How does a small protein grip a surface where greasy side chains, backbone hydrogen-bonding groups and charges lie side by side? Nonpolar groups gain from being covered, but every polar group stripped of water needs a new partner. That is the problem at this site on the intracellular protease 1 domain protein from Actinomycetes, and the candidate is a 73-residue minibinder.

Target sequence: MLPGGTGNADALRLDEAAVEIVKKHVEAGRPLGVICHGGWILTDADVLKGRTLTSFPSLKTDLRNAGATWVDEEVHVDEGLVSSRTPDDLPAFNAKIVEEFAEGKH

Starting binder: QNFDEAGALIVYGYGDSEEDYPAIIIAVSKDGPPSVKPYDEEKVKSKKGKRMLKKFVDSAMEAAKEVQKKLRQ

Predicted complex (target, then binder):
């Protein structure tokens, strides 16, 4: 059992429908945003090889083991994949989300 | 899945605390309202968790509306 603060994110990554949404969007080149522990589901969707993103810092090793490059940035954009670290980064996250989602497929 | 959308925004409902926050998926399409799927809202029991849920949902909905506005131009 994981600590209580991570339980909902861990349960979501076990949801096959949620994983499939993520996988289909990334594989189709459609934009996707993840923040905080959101990156965990990307490991289950198996879409991180060759990608660069940020996240809540505790995910760094998990994301790197799934094939990603982890960076410590307020927001990072990797060809439609927008990522941020914590709720304090929401303003920067939202600005890039609007930009990338309006551009469509990458 | 029936997500023929311009994009999906995944907002997870917790930081580094031990409080249970929801994880949220928001799908944005060109037309119609954004689709929000909170994961098991009943698990968000603390006052801090409920406040964080509102913060994420409000932020995500605002971003989705701005995306749709741009897509409709």
């Amino acid at each position: 059992m994981l600590p209580g603060g991570t339980g909902n994110a861990d349960a979501l990554r076990l949801d096959e429908a949620a994983v499939e949404i993520v996988k289909k969007h990334v594989e189709a080149g459609r934009p996707l945003g993840v923040i905080c522990h959101g990156g965990w589901i990307l490991t289950d969707a198996d879409v991180l090889k060759g990608r660069t993103l940020t996240s809540f810092p505790s995910l760094k090793t998990d994301l790197r083991n799934a094939g990603a490059t982890w960076v410590d940035e307020e927001v990072h954009v990797d060809e439609g994949l927008v990522s941020s670290r914590t709720p304090d980064d929401l303003p920067a996250f939202n600005a890039k989300i609007v930009e990338e989602f309006a551009e469509g497929k990458h | 899945q029936n997500f023929d959308e311009a994009g999906a925004l995944i907002v997870y409902g917790y930081g580094d605390s031990e409080e249970d926050y929801p994880a949220i998926i928001i799908a944005v399409s060109k037309d119609g309202p954004p689709s929000v799927k909170p994961y098991d809202e009943e698990k968000v029991k603390s006052k801090k968790g409920k406040r964080m849920l509102k913060k994420f949902v409000d932020s995500a909905m605002e971003a989705a509306k701005e995306v749709q506005k741009k897509l409709r131009q």

All structures and binding changes here are a computational model's predictions, not observations. Each mutant is built from, and compared with, the best design so far, called the parent.

## Mutant 1: G15T

Could G15T cost the binder some of its grip on the target?

Prediction: No, the grip stays about as before. Binder Gly15, in the first strand, has a backbone hydrogen bond to target His37. Threonine keeps it, adds hydrogen bonds to target Gly5 and His37, and touches target Thr6. The extra contacts bring no clear benefit, and the parent stays.

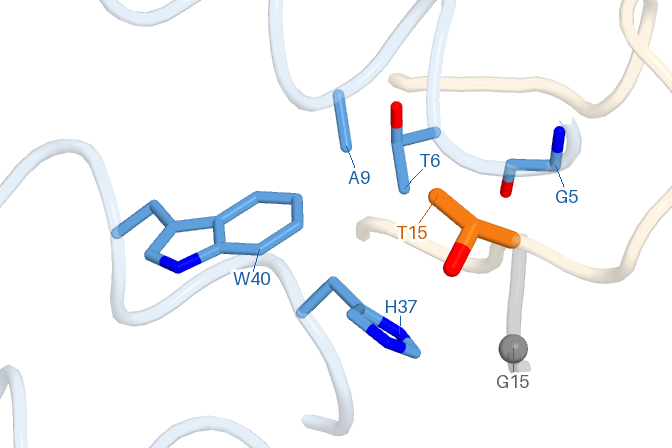
G15T near target Gly5, Thr6 and His37, with the old binder laid onto the new pose, the old residue gray, the new one orange and the target's residues blue. Each close-up shows one of several predicted models, with close polar atoms joined by dashes; some don't hold up in repeat predictions, and the text doesn't count them.

## Mutant 2: K47P

In which direction does K47P push binding?

Prediction: Nowhere much. Neither lysine nor proline at this position in the binder's helix makes lasting contact with the target. Binder Ile25 loses its contact with target Ala18, at no evident cost. The replacement is not kept.

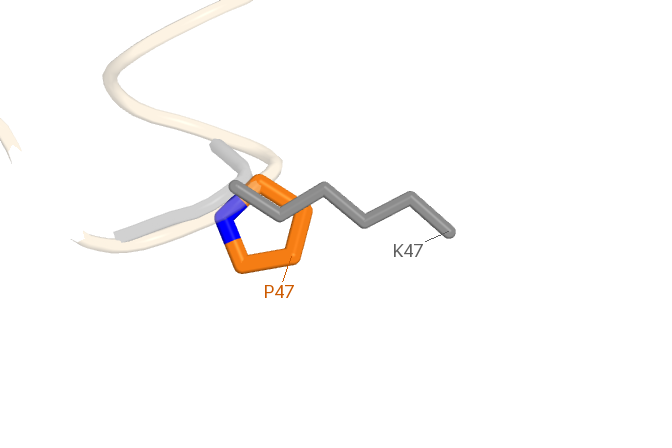
K47P, with no target residue near enough to draw.

## Mutant 3: F3H and E5Y

Is the effect of F3H with E5Y on affinity enhancing, neutral or detrimental?

Prediction: Detrimental. Phe3, in the binder's opening loop, rests against target Ile21, whereas histidine only grazes target Arg30. Binder Tyr5 skims Arg30 as glutamate does, along with target His25, and binder Ile25 again leaves target Ala18. Losing the nonpolar pairing with Ile21 may explain the drop, though neither replacement is tested alone.

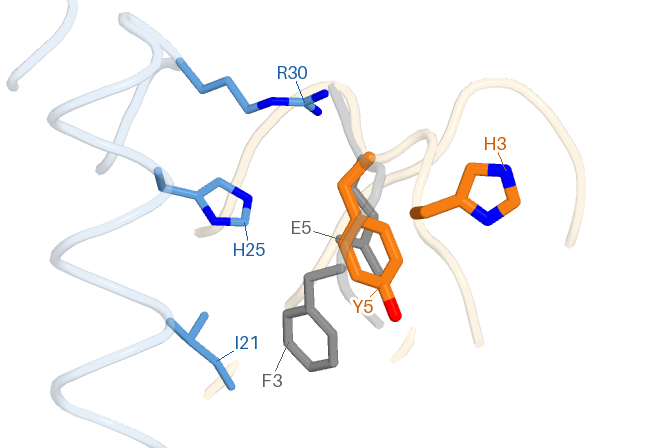
F3H and E5Y beside target Ile21, His25 and Arg30.

## Mutant 4: Y39S and A63E

Is the mutant with Y39S and A63E a weaker or stronger partner for the target?

Prediction: Weaker, it appears. In the parent, Tyr39 in the third strand covers target Ala11 and Leu12, and Ala63 in the helix meets target Asn94. The mutant cannot be placed reliably, so its contacts are unknown. Removing the ring or pushing a charge into the interface could each do harm.

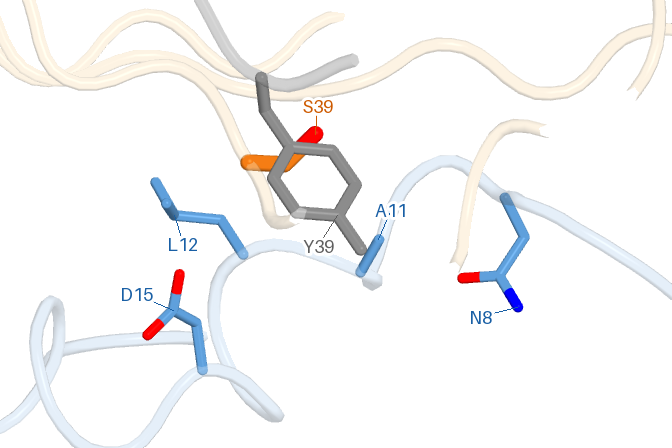
Y39S with target Asn8, Ala11, Leu12 and Asp15.

## Mutant 5: A6D, A23I, K37Q and A63P

Do A6D, A23I, K37Q and A63P reduce how well the binder holds on?

Prediction: Yes, the hold is reduced. The parent's Ala6 lies near target Arg30, its Ala23 meets target Leu12, its Lys37 forms a salt bridge with target Asp15, and its Ala63 meets target Asn94. The mutant's binding arrangement is uncertain. Glutamine cannot form a salt bridge and proline tends to break a helix, but the blame cannot be divided.

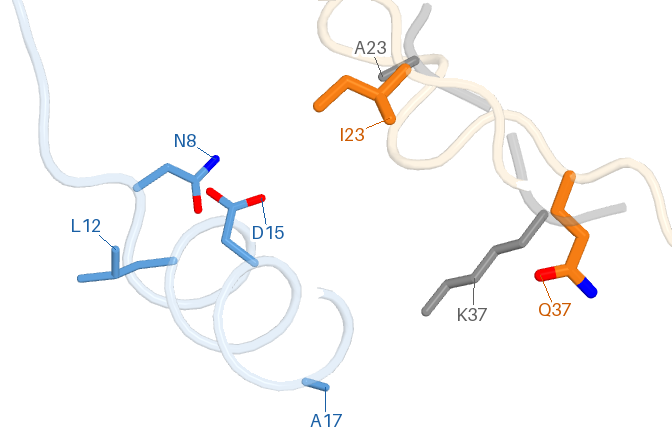
A23I and K37Q with target Asn8, Leu12, Asp15 and Ala17.

## Mutant 6: G7P, G15T, I25L and V28F

Do G7P, G15T, I25L and V28F give better affinity than the parent has?

Prediction: Yes, better affinity. Binder Phe28 takes over valine's contact with target Phe101, pairing aromatic rings. Binder Pro7 brushes target Arg30 as well as His25 and Pro31, and may stiffen its loop. Binder Thr15 leans on target His37 while keeping the backbone bond, and binder Leu25 touches target Leu12 and Ala18 more lightly than isoleucine does. G15T alone is neutral, so the gain probably needs at least one of the others. All four carry forward.

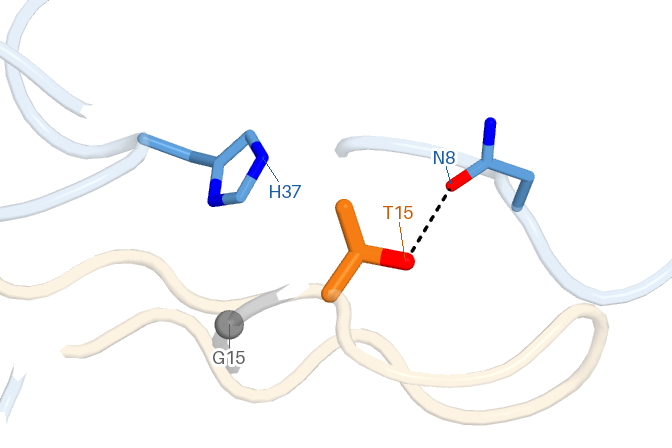
G15T with target Asn8 and His37.

## Mutant 7: A8Q, Y12D, Y21H and V67R

Could A8Q, Y12D, Y21H and V67R cost the binder some grip?

Prediction: Yes, the grip loosens greatly. The parent's Ala8 sits against target Pro31 and Phe101, its Tyr12 against target Ile35, and its Val67 against target Val98 and Phe101. Its Tyr21 only skims target Asn8 and Ala9. No dependable structure emerges for the mutant complex, but putting polar and charged groups onto these greasy patches is a likely cause.

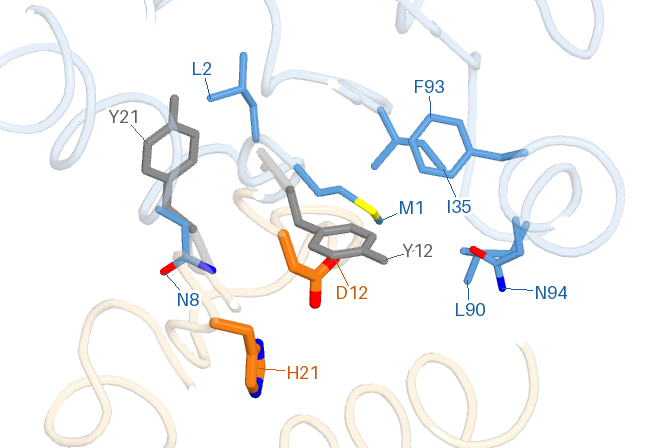
Y12D and Y21H with target residues including Asn8, Ile35 and Phe93.

## Mutant 8: A6V and Y39F

In which direction do A6V and Y39F push binding?

Prediction: Downward. Binder Val6 retains the backbone bond to target Arg30 and adds one to target His25. Binder Phe39, lacking tyrosine's hydroxyl, loses the hydrogen bond to target Asp15 and the contact with target Ala11. The salt bridge from binder Lys37 also goes, so leaving Asp15 short of polar partners may be the cost.

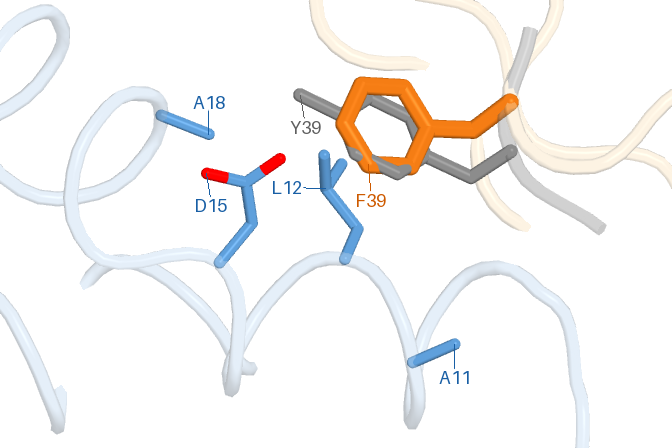
Y39F with target Ala11, Leu12, Asp15 and Ala18.

## Mutant 9: V11A

Is V11A enhancing, neutral or detrimental to affinity?

Prediction: Roughly neutral. Binder Val11, in the first strand, pairs backbone to backbone with target Gly33 and Ile35. Alanine preserves those bonds and the contact with target Gly38, but no longer reaches target Val34 or Ile41. Binder Phe56 meanwhile gains contact with Ile35. The backbone seems to matter more than the side chain here, and the parent stays.

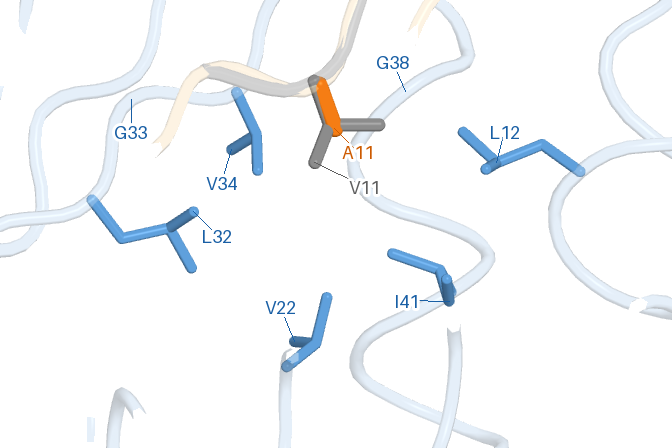
V11A with target Gly33, Val34, Gly38 and Ile41 among its neighbours.

## Mutant 10: I24W

Is the I24W mutant a weaker or stronger partner?

Prediction: Weaker, it appears. Binder Ile24, in the second strand, just reaches target Leu12, while tryptophan finds no consistent partner on the target. The salt bridge from binder Lys37 to target Asp15 disappears, suggesting that the bulky ring disturbs nearby strands.

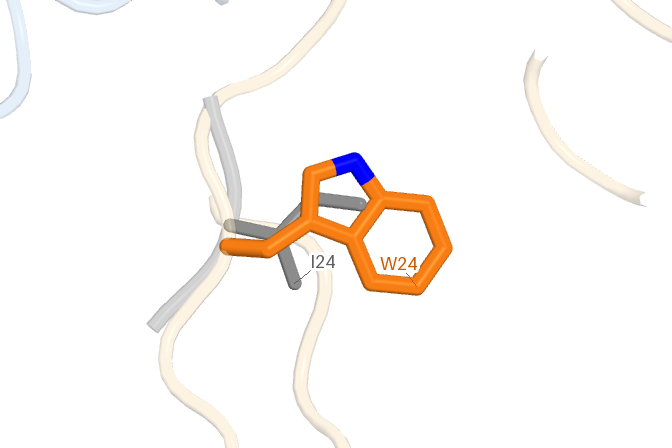
I24W, with no target residue within drawing range.

## Mutant 11: A6Y and Y14M

Do A6Y and Y14M reduce the binder's hold?

Prediction: Yes, the hold is reduced. Binder Tyr6 loses alanine's backbone bond to target Arg30. In the binder's first strand, Met14 keeps tyrosine's contact with target Pro87 but not Cys36. Binder Thr15 also loses its backbone bond to target His37, and binder Lys37 its salt bridge. Either replacement could be responsible.

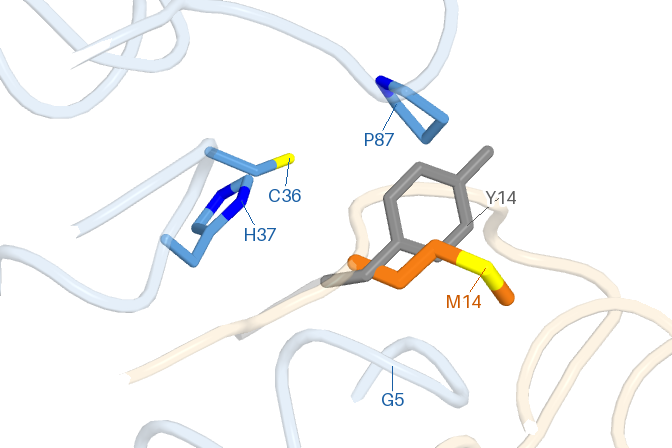
Y14M with target Gly5, Cys36, His37 and Pro87.

## Mutant 12: F3L, A8L, Y12M and S59N

Do F3L, A8L, Y12M and S59N give better affinity than the parent has?

Prediction: No, poorer affinity. The binder's Leu8, Met12 and Asn59 keep their predecessors' partners, and Met12 adds target Phe93. However, binder Leu3 loses target Ile21. Backbone bonds also shift: binder Pro7 and Gly13 gain them, while binder Ala6 loses its bond to target Arg30 and binder Leu9 those to target His25 and Pro31. The trouble may lie around the opening loop.

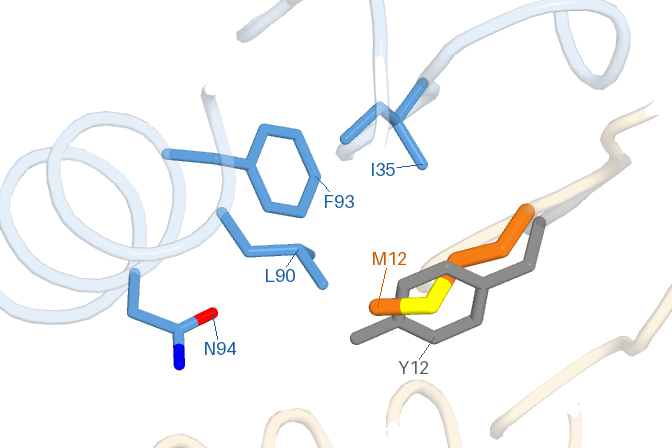
Y12M with target Ile35, Leu90, Phe93 and Asn94.

## Mutant 13: A8G and P22F

Could A8G and P22F cost the binder some grip?

Prediction: No, the grip tightens. Binder Gly8 touches target Pro31 and Phe101 more lightly than alanine does, and binder position 22, in the second strand, stays off the interface. Binder Phe28 gains target Ile97, binder Tyr14 loses target Pro87, and backbone bonds around the opening loop rearrange. These contacts do not readily explain the gain. Glycine may relax the loop, or removing proline may suit the strand. Both carry forward.

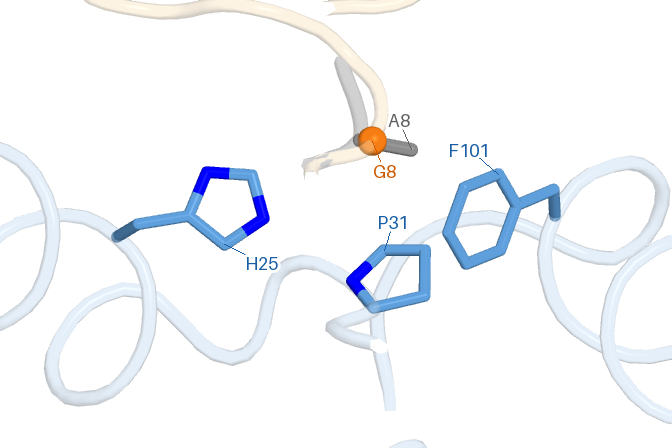
A8G with target His25, Pro31 and Phe101.

## Mutant 14: L9K, F28W, F56Y and S59A

In which direction do L9K, F28W, F56Y and S59A push binding?

Prediction: Sharply downward. Binder Leu9 nestles among target Val22, His25 and Leu32. Lysine hydrogen-bonds to His25 but gives up Val22, Leu32 and the backbone pairing with target Pro31. Binder Trp28 loses target Ile97, and binder Ala59 loses serine's side-chain bond to target Asn94, although binder Tyr56 gains target Ile35. Several losses probably add up.

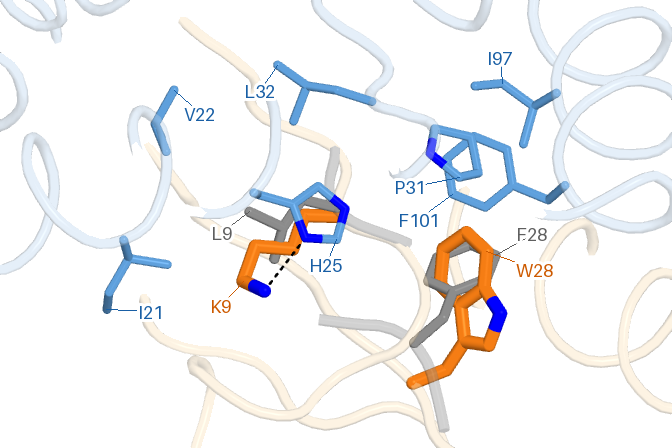
L9K and F28W with target residues including Val22, His25, Leu32, Ile97 and Phe101.

## Mutant 15: I26S

Is I26S enhancing, neutral or detrimental to affinity?

Prediction: Enhancing. Neither residue at this position in the binder's second strand engages the target steadily, so the effect is presumably indirect. New backbone bonds link binder Phe3, Asp4 and Gly13 to target His25, Arg30 and Ile35, respectively. They may outweigh the contacts that binder Phe28, Ser59 and Glu66 lose along a target helix. Ser26 joins the parent.

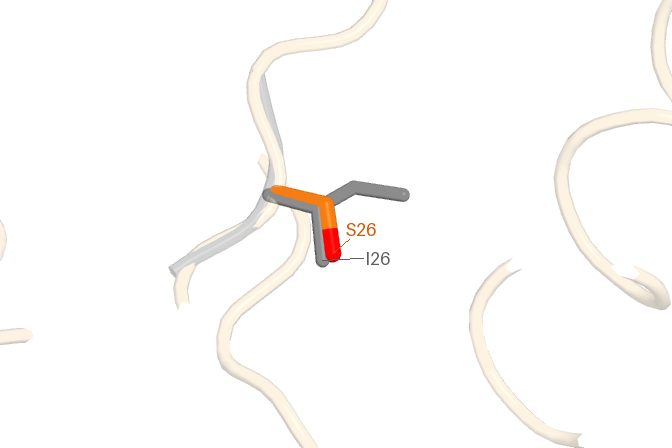
I26S, with no target residue close enough to show.

## Mutant 16: D16L

Is the D16L mutant a weaker or stronger partner?

Prediction: Much weaker, it appears. Binder Asp16, in the first strand, has no lasting contact with the target, and the mutant cannot be positioned with confidence, so contacts offer no explanation. The aspartate may support the binder's own fold.

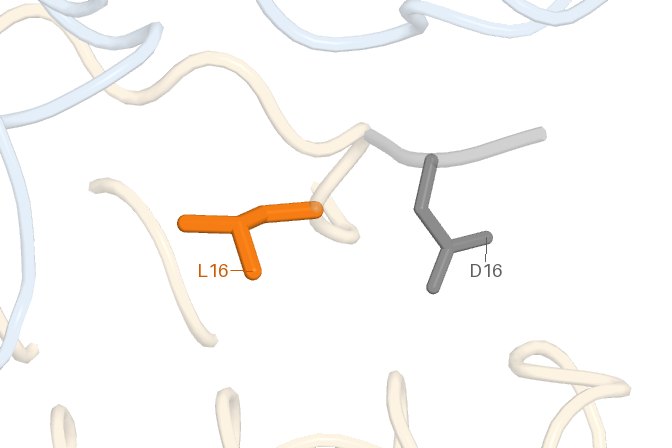
D16L laid onto the parent's pose, with no target residue near enough to draw.

## Mutant 17: A63V

Does A63V reduce how well the binder holds on?

Prediction: No, the hold becomes firmer. Ala63 in the binder's helix only grazes target Asn94, Ile97 and Val98. Valine's extra methyl groups settle against Asn94 and Ile97, apparently filling a small gap without adding charge. Binder Phe3 loses its backbone bond to target His25, but the balance favors Val63, which is kept.

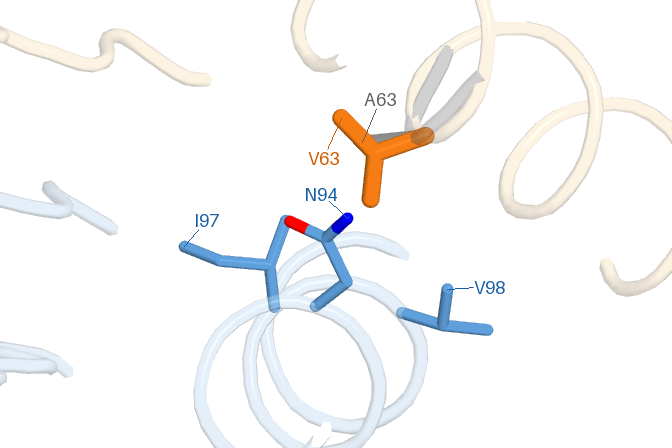
A63V with target Asn94, Ile97 and Val98.

## Mutant 18: G8A and F28R

Do G8A and F28R give better affinity than the parent has?

Prediction: No, far poorer affinity. Binder Ala8 regains firm contact with target Phe101, but binder Arg28 abandons that ring. The binder's first strand also changes partners: Leu9 and Val11 gain target Leu32, while Ile10 loses target Gly33 and Ile97 and Val11 loses target Ile41. Losing the aromatic pairing is a plausible cause, though G8A also undoes part of an earlier improvement.

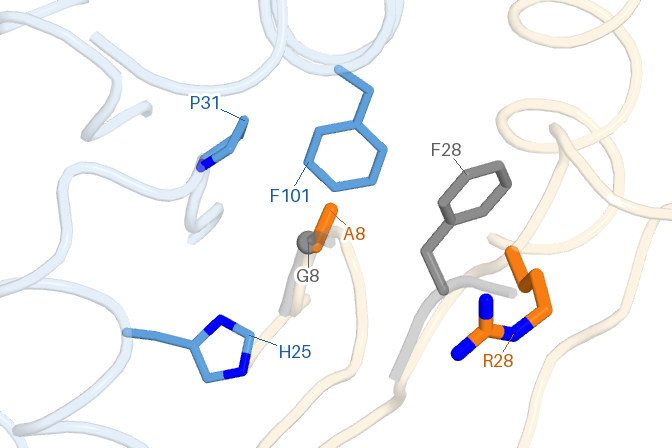
G8A and F28R with target His25, Pro31 and Phe101.

## What this target wants

The best design is mutant 17, which carries G7P, A8G, G15T, P22F, I25L, I26S, V28F and A63V. It is predicted to bind far better than the starting binder, and its interface is modelled with confidence.

Final binder: QNFDEAPGLIVYGYTDSEEDYFAILSAFSKDGPPSVKPYDEEKVKSKKGKRMLKKFVDSAMEVAKEVQKKLRQ

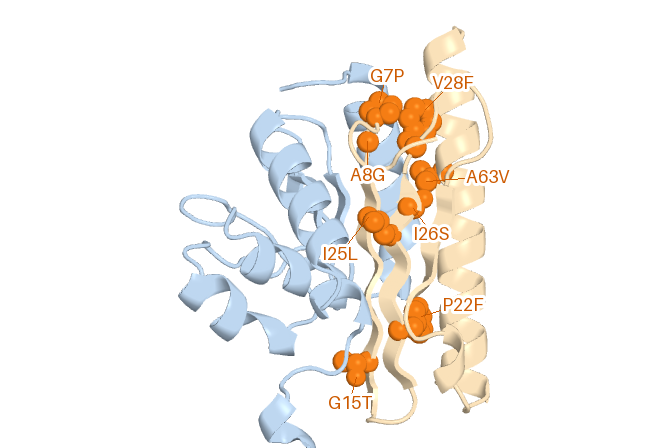
The final complex, with the target pale blue, the binder pale orange and the side chains that differ from the start as orange spheres.

The predictions favor a binder strand whose backbone, at positions 9, 11 and 13, pairs with target Pro31, Gly33, Ile35 and His37. Valine and alanine both serve at position 11. Around this pairing, the binder's Leu9, Ile10 and Tyr12 supply largely nonpolar surface, with Ile10 reaching target Phe93, Ile97 and Phe101.

Along the binder's helix, the favored face is mostly hydrophobic. It sets Met52 and Phe56 against target Pro87, a compact Val63 against target Asn94 and Ile97, and Val67 against target Val98 and Phe101, while Ser59 offers Asn94 a hydrogen bond. At the edges, the predictions favor binder aromatics: Phe3 on target Ile21, Phe28 on target Phe101, and Tyr39 over target Leu12 with a hydrogen bond to target Asp15.

The predictions disfavor mutants with charges at binder positions 9, 12, 28, 63 or 67, although each charge is tested only alongside other replacements. Single replacements show that binder positions with little or no target contact matter too. There the predictions favor serine over isoleucine at 26, and they warn against tryptophan at 24 and leucine in place of Asp16.